User: The target is UPF0248 protein A7316_03630, from unclassified Candidatus Altiarchaeales.

Target sequence: MGKIDFEKEVMEKDALNRIMWDPKLNPDDFEICYADRSELKRVNFSDIRVDGDFMVMGDKIIPVHRIRKIIRKGRVVWDKRRV

Starting minibinder: GESVEELMNRLLSPHHKRYVEMQLREVNPDNSPEENLRYLRRLRRHVRRGIRRLPDLREIYRNILRVVEMAIREVERLAQ

Expert: Every structure and every change in rank here is computed, not measured.

User: How does a candidate with E26L, R53V, L54E and Y61V fare?

Expert: It ranks far lower than the starting design, which stays the reference. The edits remove salt bridges to target R49 and D14 and change the side chains lying against target N17, R18 and W21. No reliable pose emerges, and no single edit can be blamed.

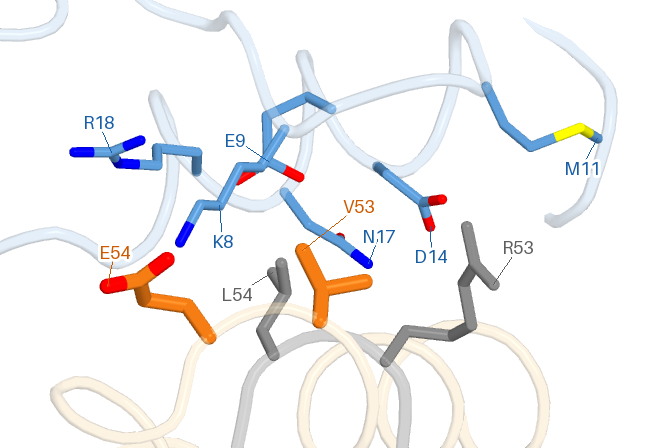
L54E and R53V near target D14, N17 and R18, with old side chains gray, new ones orange and target residues blue. Throughout, dashed lines are the polar contacts of just the one model drawn; only those that persist from model to model count as bonds in the text.

User: What about H16L, Y39H, H46Q and R49E?

Expert: This candidate ranks far lower. In the reference, binder H16 hydrogen-bonds to the backbone of target W21, binder Y39 grazes target R49, binder H46 rests on target G52, and binder R49 pairs with target D14. Glutamate might repel that aspartate, but the new placement is too uncertain to tell.

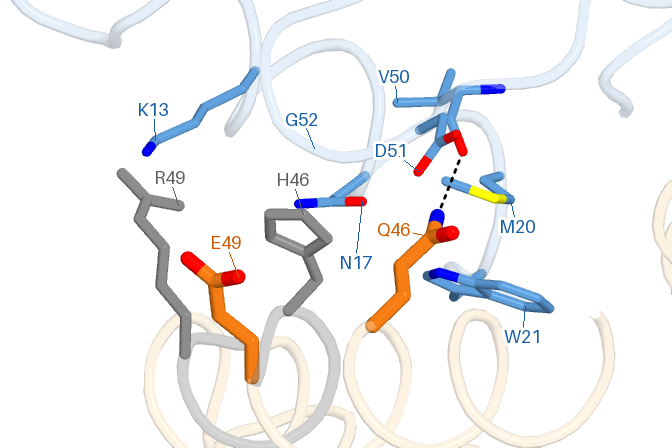
H46Q and R49E near target K13, D51 and G52.

User: And Q23N alone?

Expert: It ranks far lower, with no dependable pose. Binder Q23, on helix 2, hydrogen-bonds to the backbone of V50 in a target strand. Asparagine keeps the amide but is one carbon shorter, which suggests that reach matters here.

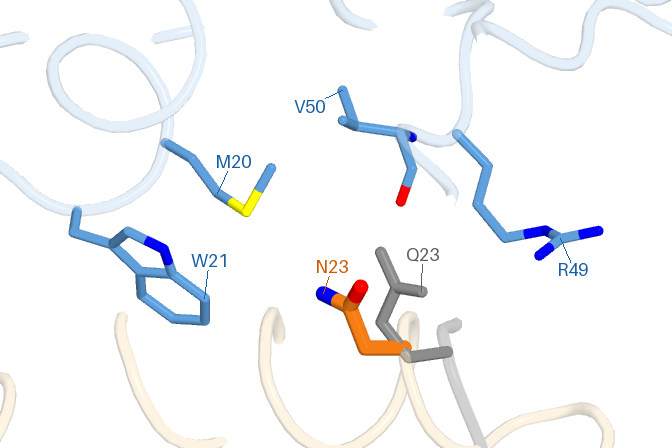
Q23N beside target R49 and V50.

User: What do R18H, M22F, R53F and L57F do?

Expert: Together they rank far lower. Binder R18 has no steady partner, but the phenylalanines replace side chains touching target R49, D14, W21 and D22. Rigid rings may fit these sites poorly, though there is no trustworthy complex to confirm it.

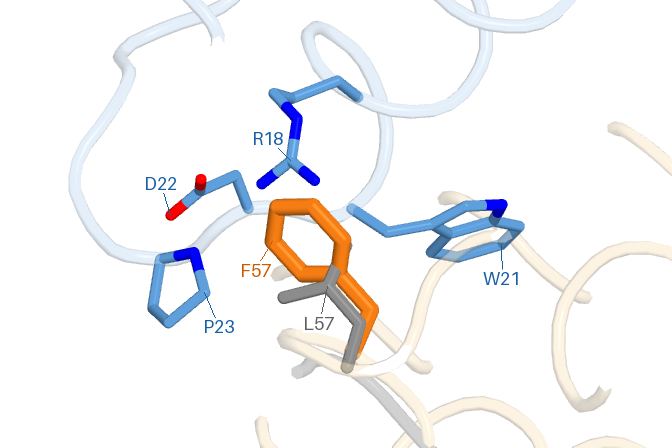
L57F laid onto the reference pose, near target W21 and D22.

User: How about L54I, L57V, Y61F and I64N?

Expert: The candidate ranks far lower and cannot be placed reliably. Binder L57, Y61 and I64 gather around target W21, while binder L54 lies against target N17 and R18. Reshaping this largely nonpolar cluster and adding an amide plausibly spoils its fit.

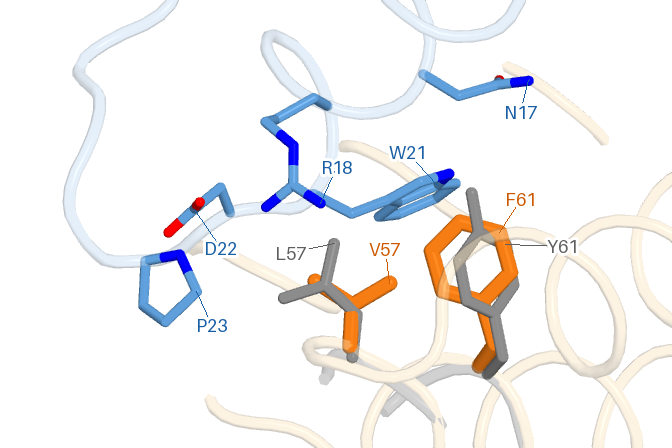
Y61F and L57V laid onto the reference pose, around target W21.

User: What happens with Q23Y, E26R, L54A and D56N?

Expert: That set ranks far lower. It gives up salt bridges to target R49 and R18, trims the leucine against target N17, and changes the partner of target V50. The resulting pose is unresolved, as is each edit's share of the drop.

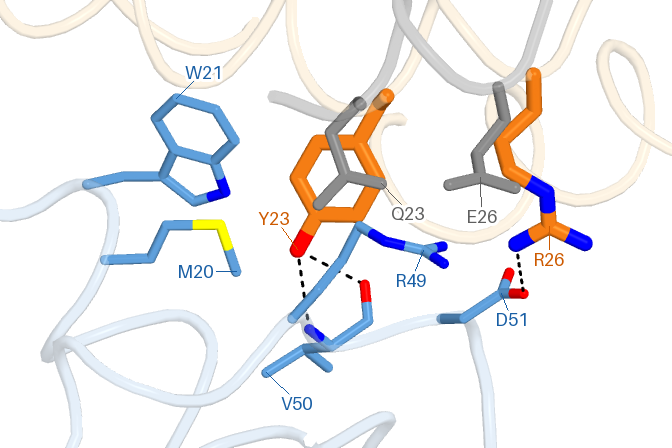
Q23Y and E26R near target R49 and V50.

User: And H46N by itself?

Expert: It ranks higher and becomes the reference. On helix 3, histidine presses against target G52, whereas the smaller asparagine only brushes target D51 and G52. Relief of crowding is possible, but the contacts do not clearly explain the gain.

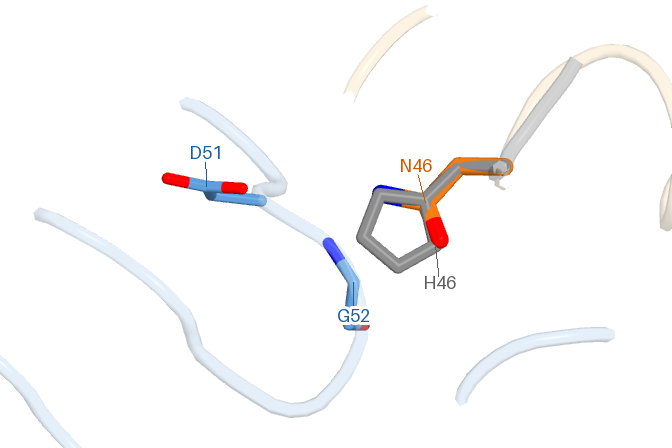
H46N beside target D51 and G52.

User: What about M22A, E26A, R49L and R53E?

Expert: This ranks far lower, without a credible pose. The alanines strip away side chains that hold target R49, and the other edits remove the arginines paired with target D14. Lost charge complementarity is a likely contributor.

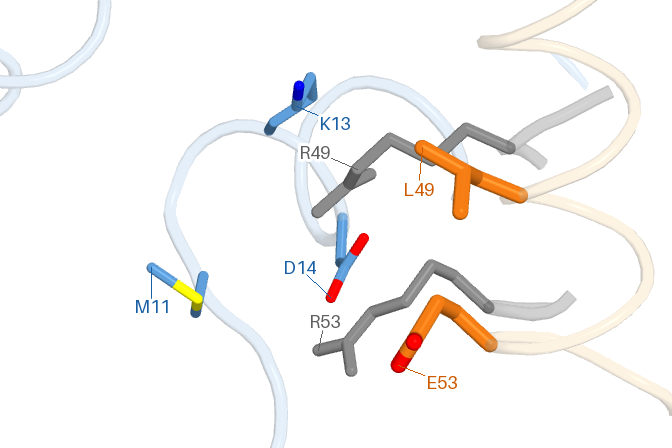
R49L and R53E near target K13 and D14.

User: How do H15R, H16R, Y19K and R42G fare?

Expert: They rank far lower. Binder H15, H16 and Y19 cover a nonpolar patch of target M20, W21, P27 and F45, which probably suits rings better than charged chains. Glycine also forfeits the salt bridge to target D51. Where this candidate sits is uncertain.

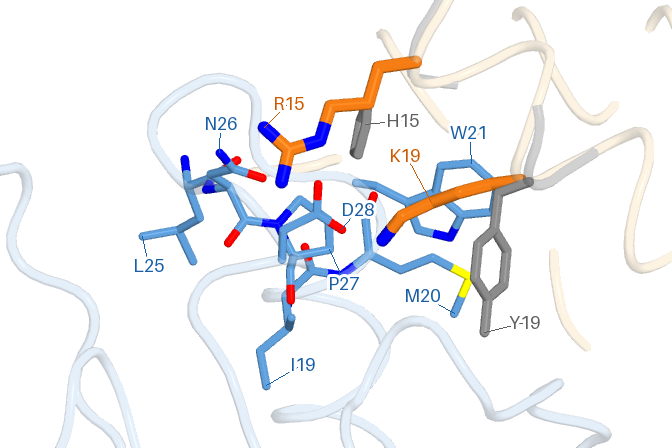
Y19K and H15R laid onto the reference pose, near target M20, W21 and P27.

User: And Q23Y, E26V, R42Q and N46D?

Expert: The combination ranks lower. Binder Y23 keeps the backbone hydrogen bond to target V50 and adds contact with target M20, while binder D46 pairs with target K13 and hydrogen-bonds to target G52. However, the salt bridges to target R49 and D51 disappear, which may outweigh those additions.

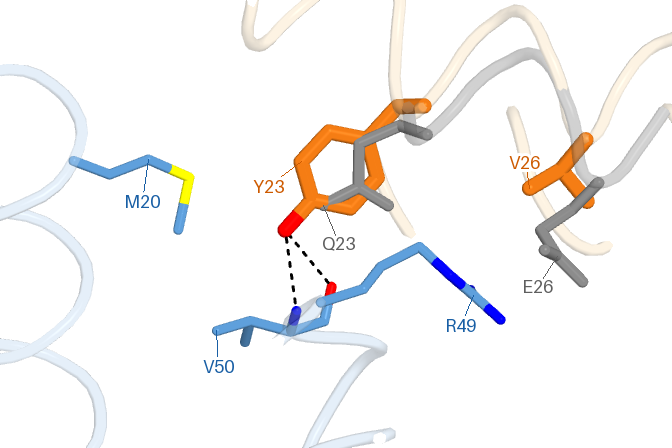
Q23Y and E26V near target M20, R49 and V50.

User: What does Y19F do?

Expert: It ranks higher and is carried into the reference. The ring still lies against target M20, W21 and F45, and now meets target P27 too. Dropping the hydroxyl probably lets it settle better into this hydrophobic patch.

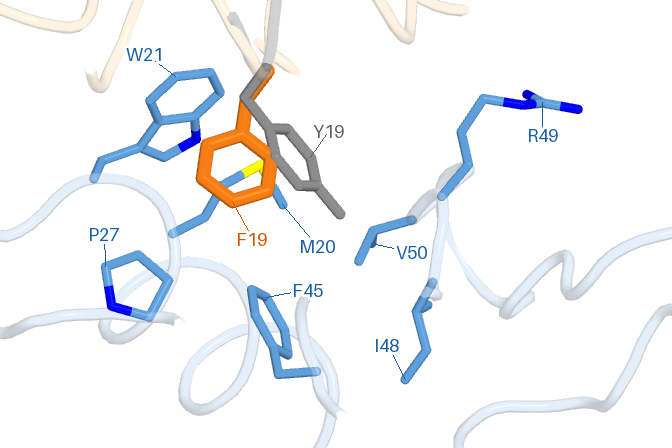
Y19F among target M20, W21, P27 and F45.

User: How about F19Y, M22Q, E26V and I64V?

Expert: This candidate ranks lower. Restoring tyrosine undoes a favorable edit and loses that ring's contact with target P27. Binder Q22 and V26 still touch target R49, but the salt bridge is gone, and binder V64 stays against target W21. Either loss could contribute.

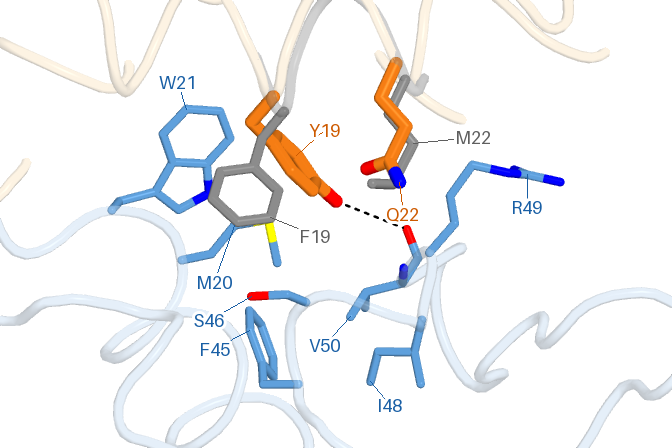
F19Y and M22Q near target M20, W21 and R49.

User: What comes of Y39D, R42V, L57Q and Y61F?

Expert: The result ranks far lower, with no reliable placement. Valine cannot replace the salt bridge from binder R42 to target D51, and glutamine puts a polar group where binder L57 meets target W21. The individual effects cannot be separated.

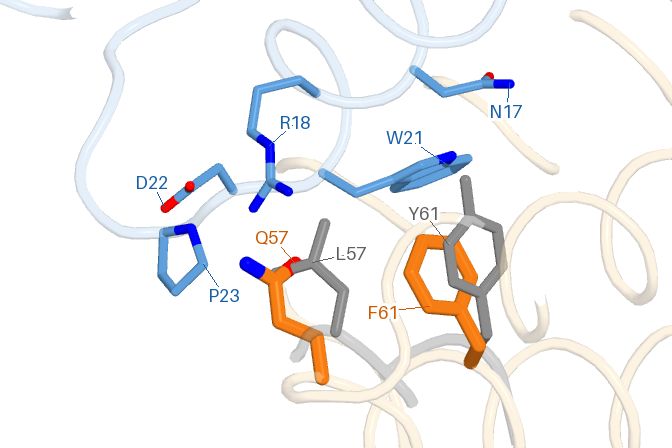
L57Q and Y61F laid onto the reference pose, near target W21 and D22.

User: And Y61R alone?

Expert: It ranks far lower. Tyrosine on helix 4 leans on target W21, whereas arginine finds no lasting partner. Binder R49 also loses target K13 and D14, although binder N46 gains a hydrogen bond to target D51 and binder I51 reaches target W21. The ring seems to help seat the wider interface.

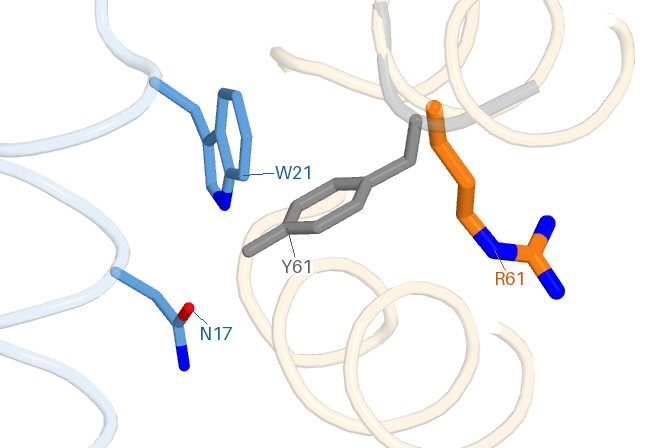
Y61R near target N17 and W21.

User: What about H15T, Q23Y, R49Y and I64V?

Expert: This set ranks higher, and all four edits join the reference. Binder Y23 keeps glutamine's backbone hydrogen bond while adding packing against target M20 and V50. Binder Y49 stays against target K13, shedding a like-charge pairing along with the salt bridge to target D14. Binder T15 retains target P27 but loses a hydrogen bond to target M20, and binder V64 remains on target W21, now joined by binder I60. Broader packing and less repulsion may explain the gain, but no edit is isolated.

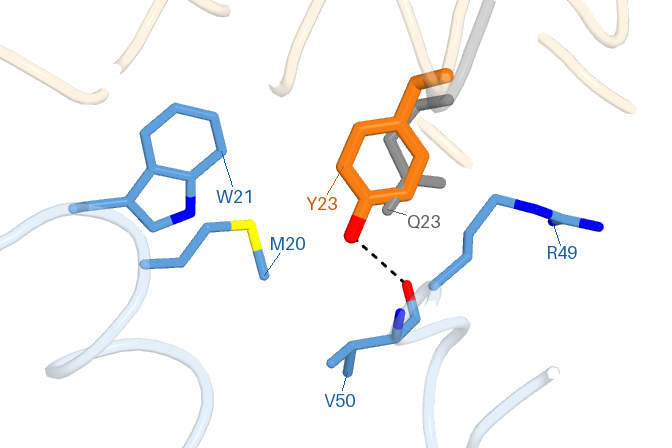
Q23Y beside target M20, R49 and V50.

User: How does E26P fare?

Expert: It ranks lower. Glutamate lies along target R49 and forms a salt bridge with it, while proline hardly reaches it and may also strain helix 2. New contacts from binder M22 to target I48 and binder Y39 to target R49 apparently do not compensate.

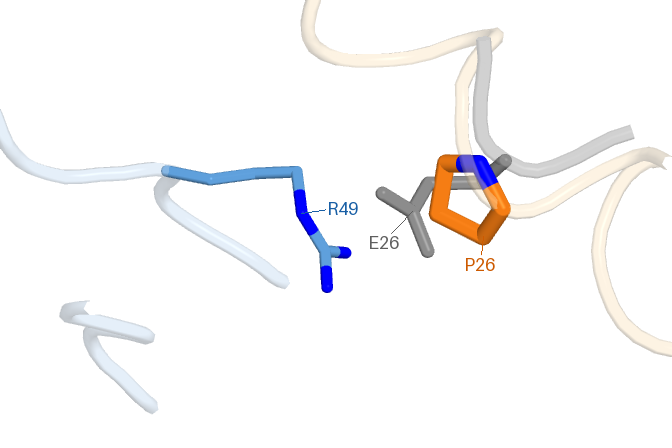
E26P beside target R49.

User: And R53F?

Expert: That candidate ranks far lower. Arginine rests on target D14 and pairs with its charge, whereas phenylalanine holds no stable contact. Binder Y49 picks up a hydrogen bond to that aspartate, and binder L54 loses target R18. Target D14 appears to need a positive partner, which it now lacks.

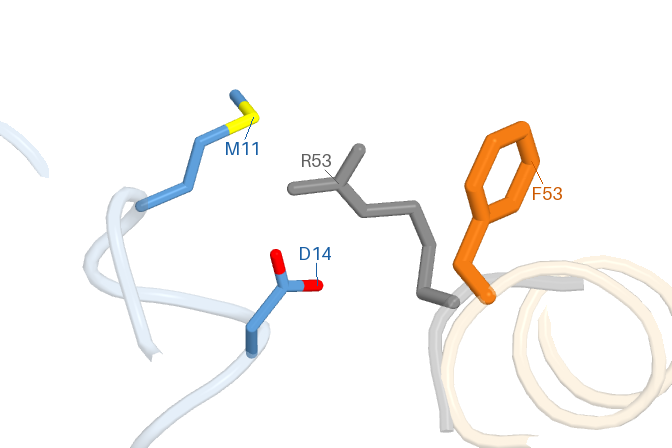
R53F near target M11 and D14.

User: Which design ranks highest overall?

Expert: The reference carrying H15T, Y19F, Q23Y, H46N, R49Y and I64V, which ranks far higher than the start and has a confidently predicted interface.

Its sequence: GESVEELMNRLLSPTHKRFVEMYLREVNPDNSPEENLRYLRRLRRNVRYGIRRLPDLREIYRNVLRVVEMAIREVERLAQ

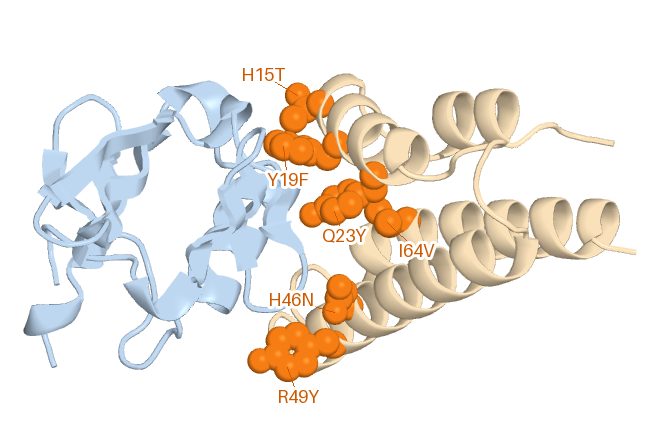
The final complex, with the target pale blue, the binder pale orange and side chains that differ from the start as orange spheres.

User: What does this target want from a binder?

Expert: The predictions favor a largely nonpolar cradle around target W21, built from binder H16, F19, V20, L57, I60, Y61 and V64. Phenylalanine is preferred to tyrosine at binder position 19. Position 23 appears to need enough length to hydrogen-bond to the backbone of target V50, as glutamine and tyrosine do, and asparagine is preferred to histidine at 46.

Around that core, they favor complementary charges: binder R53 with target D14 and binder E26 with target R49. Binder R42, D56 and R18 also pair with target D51, R18 and D28, respectively, though none is tested alone. The predictions argue most directly against shortening binder position 23 to asparagine, or placing proline at 26, phenylalanine at 53 or arginine at 61.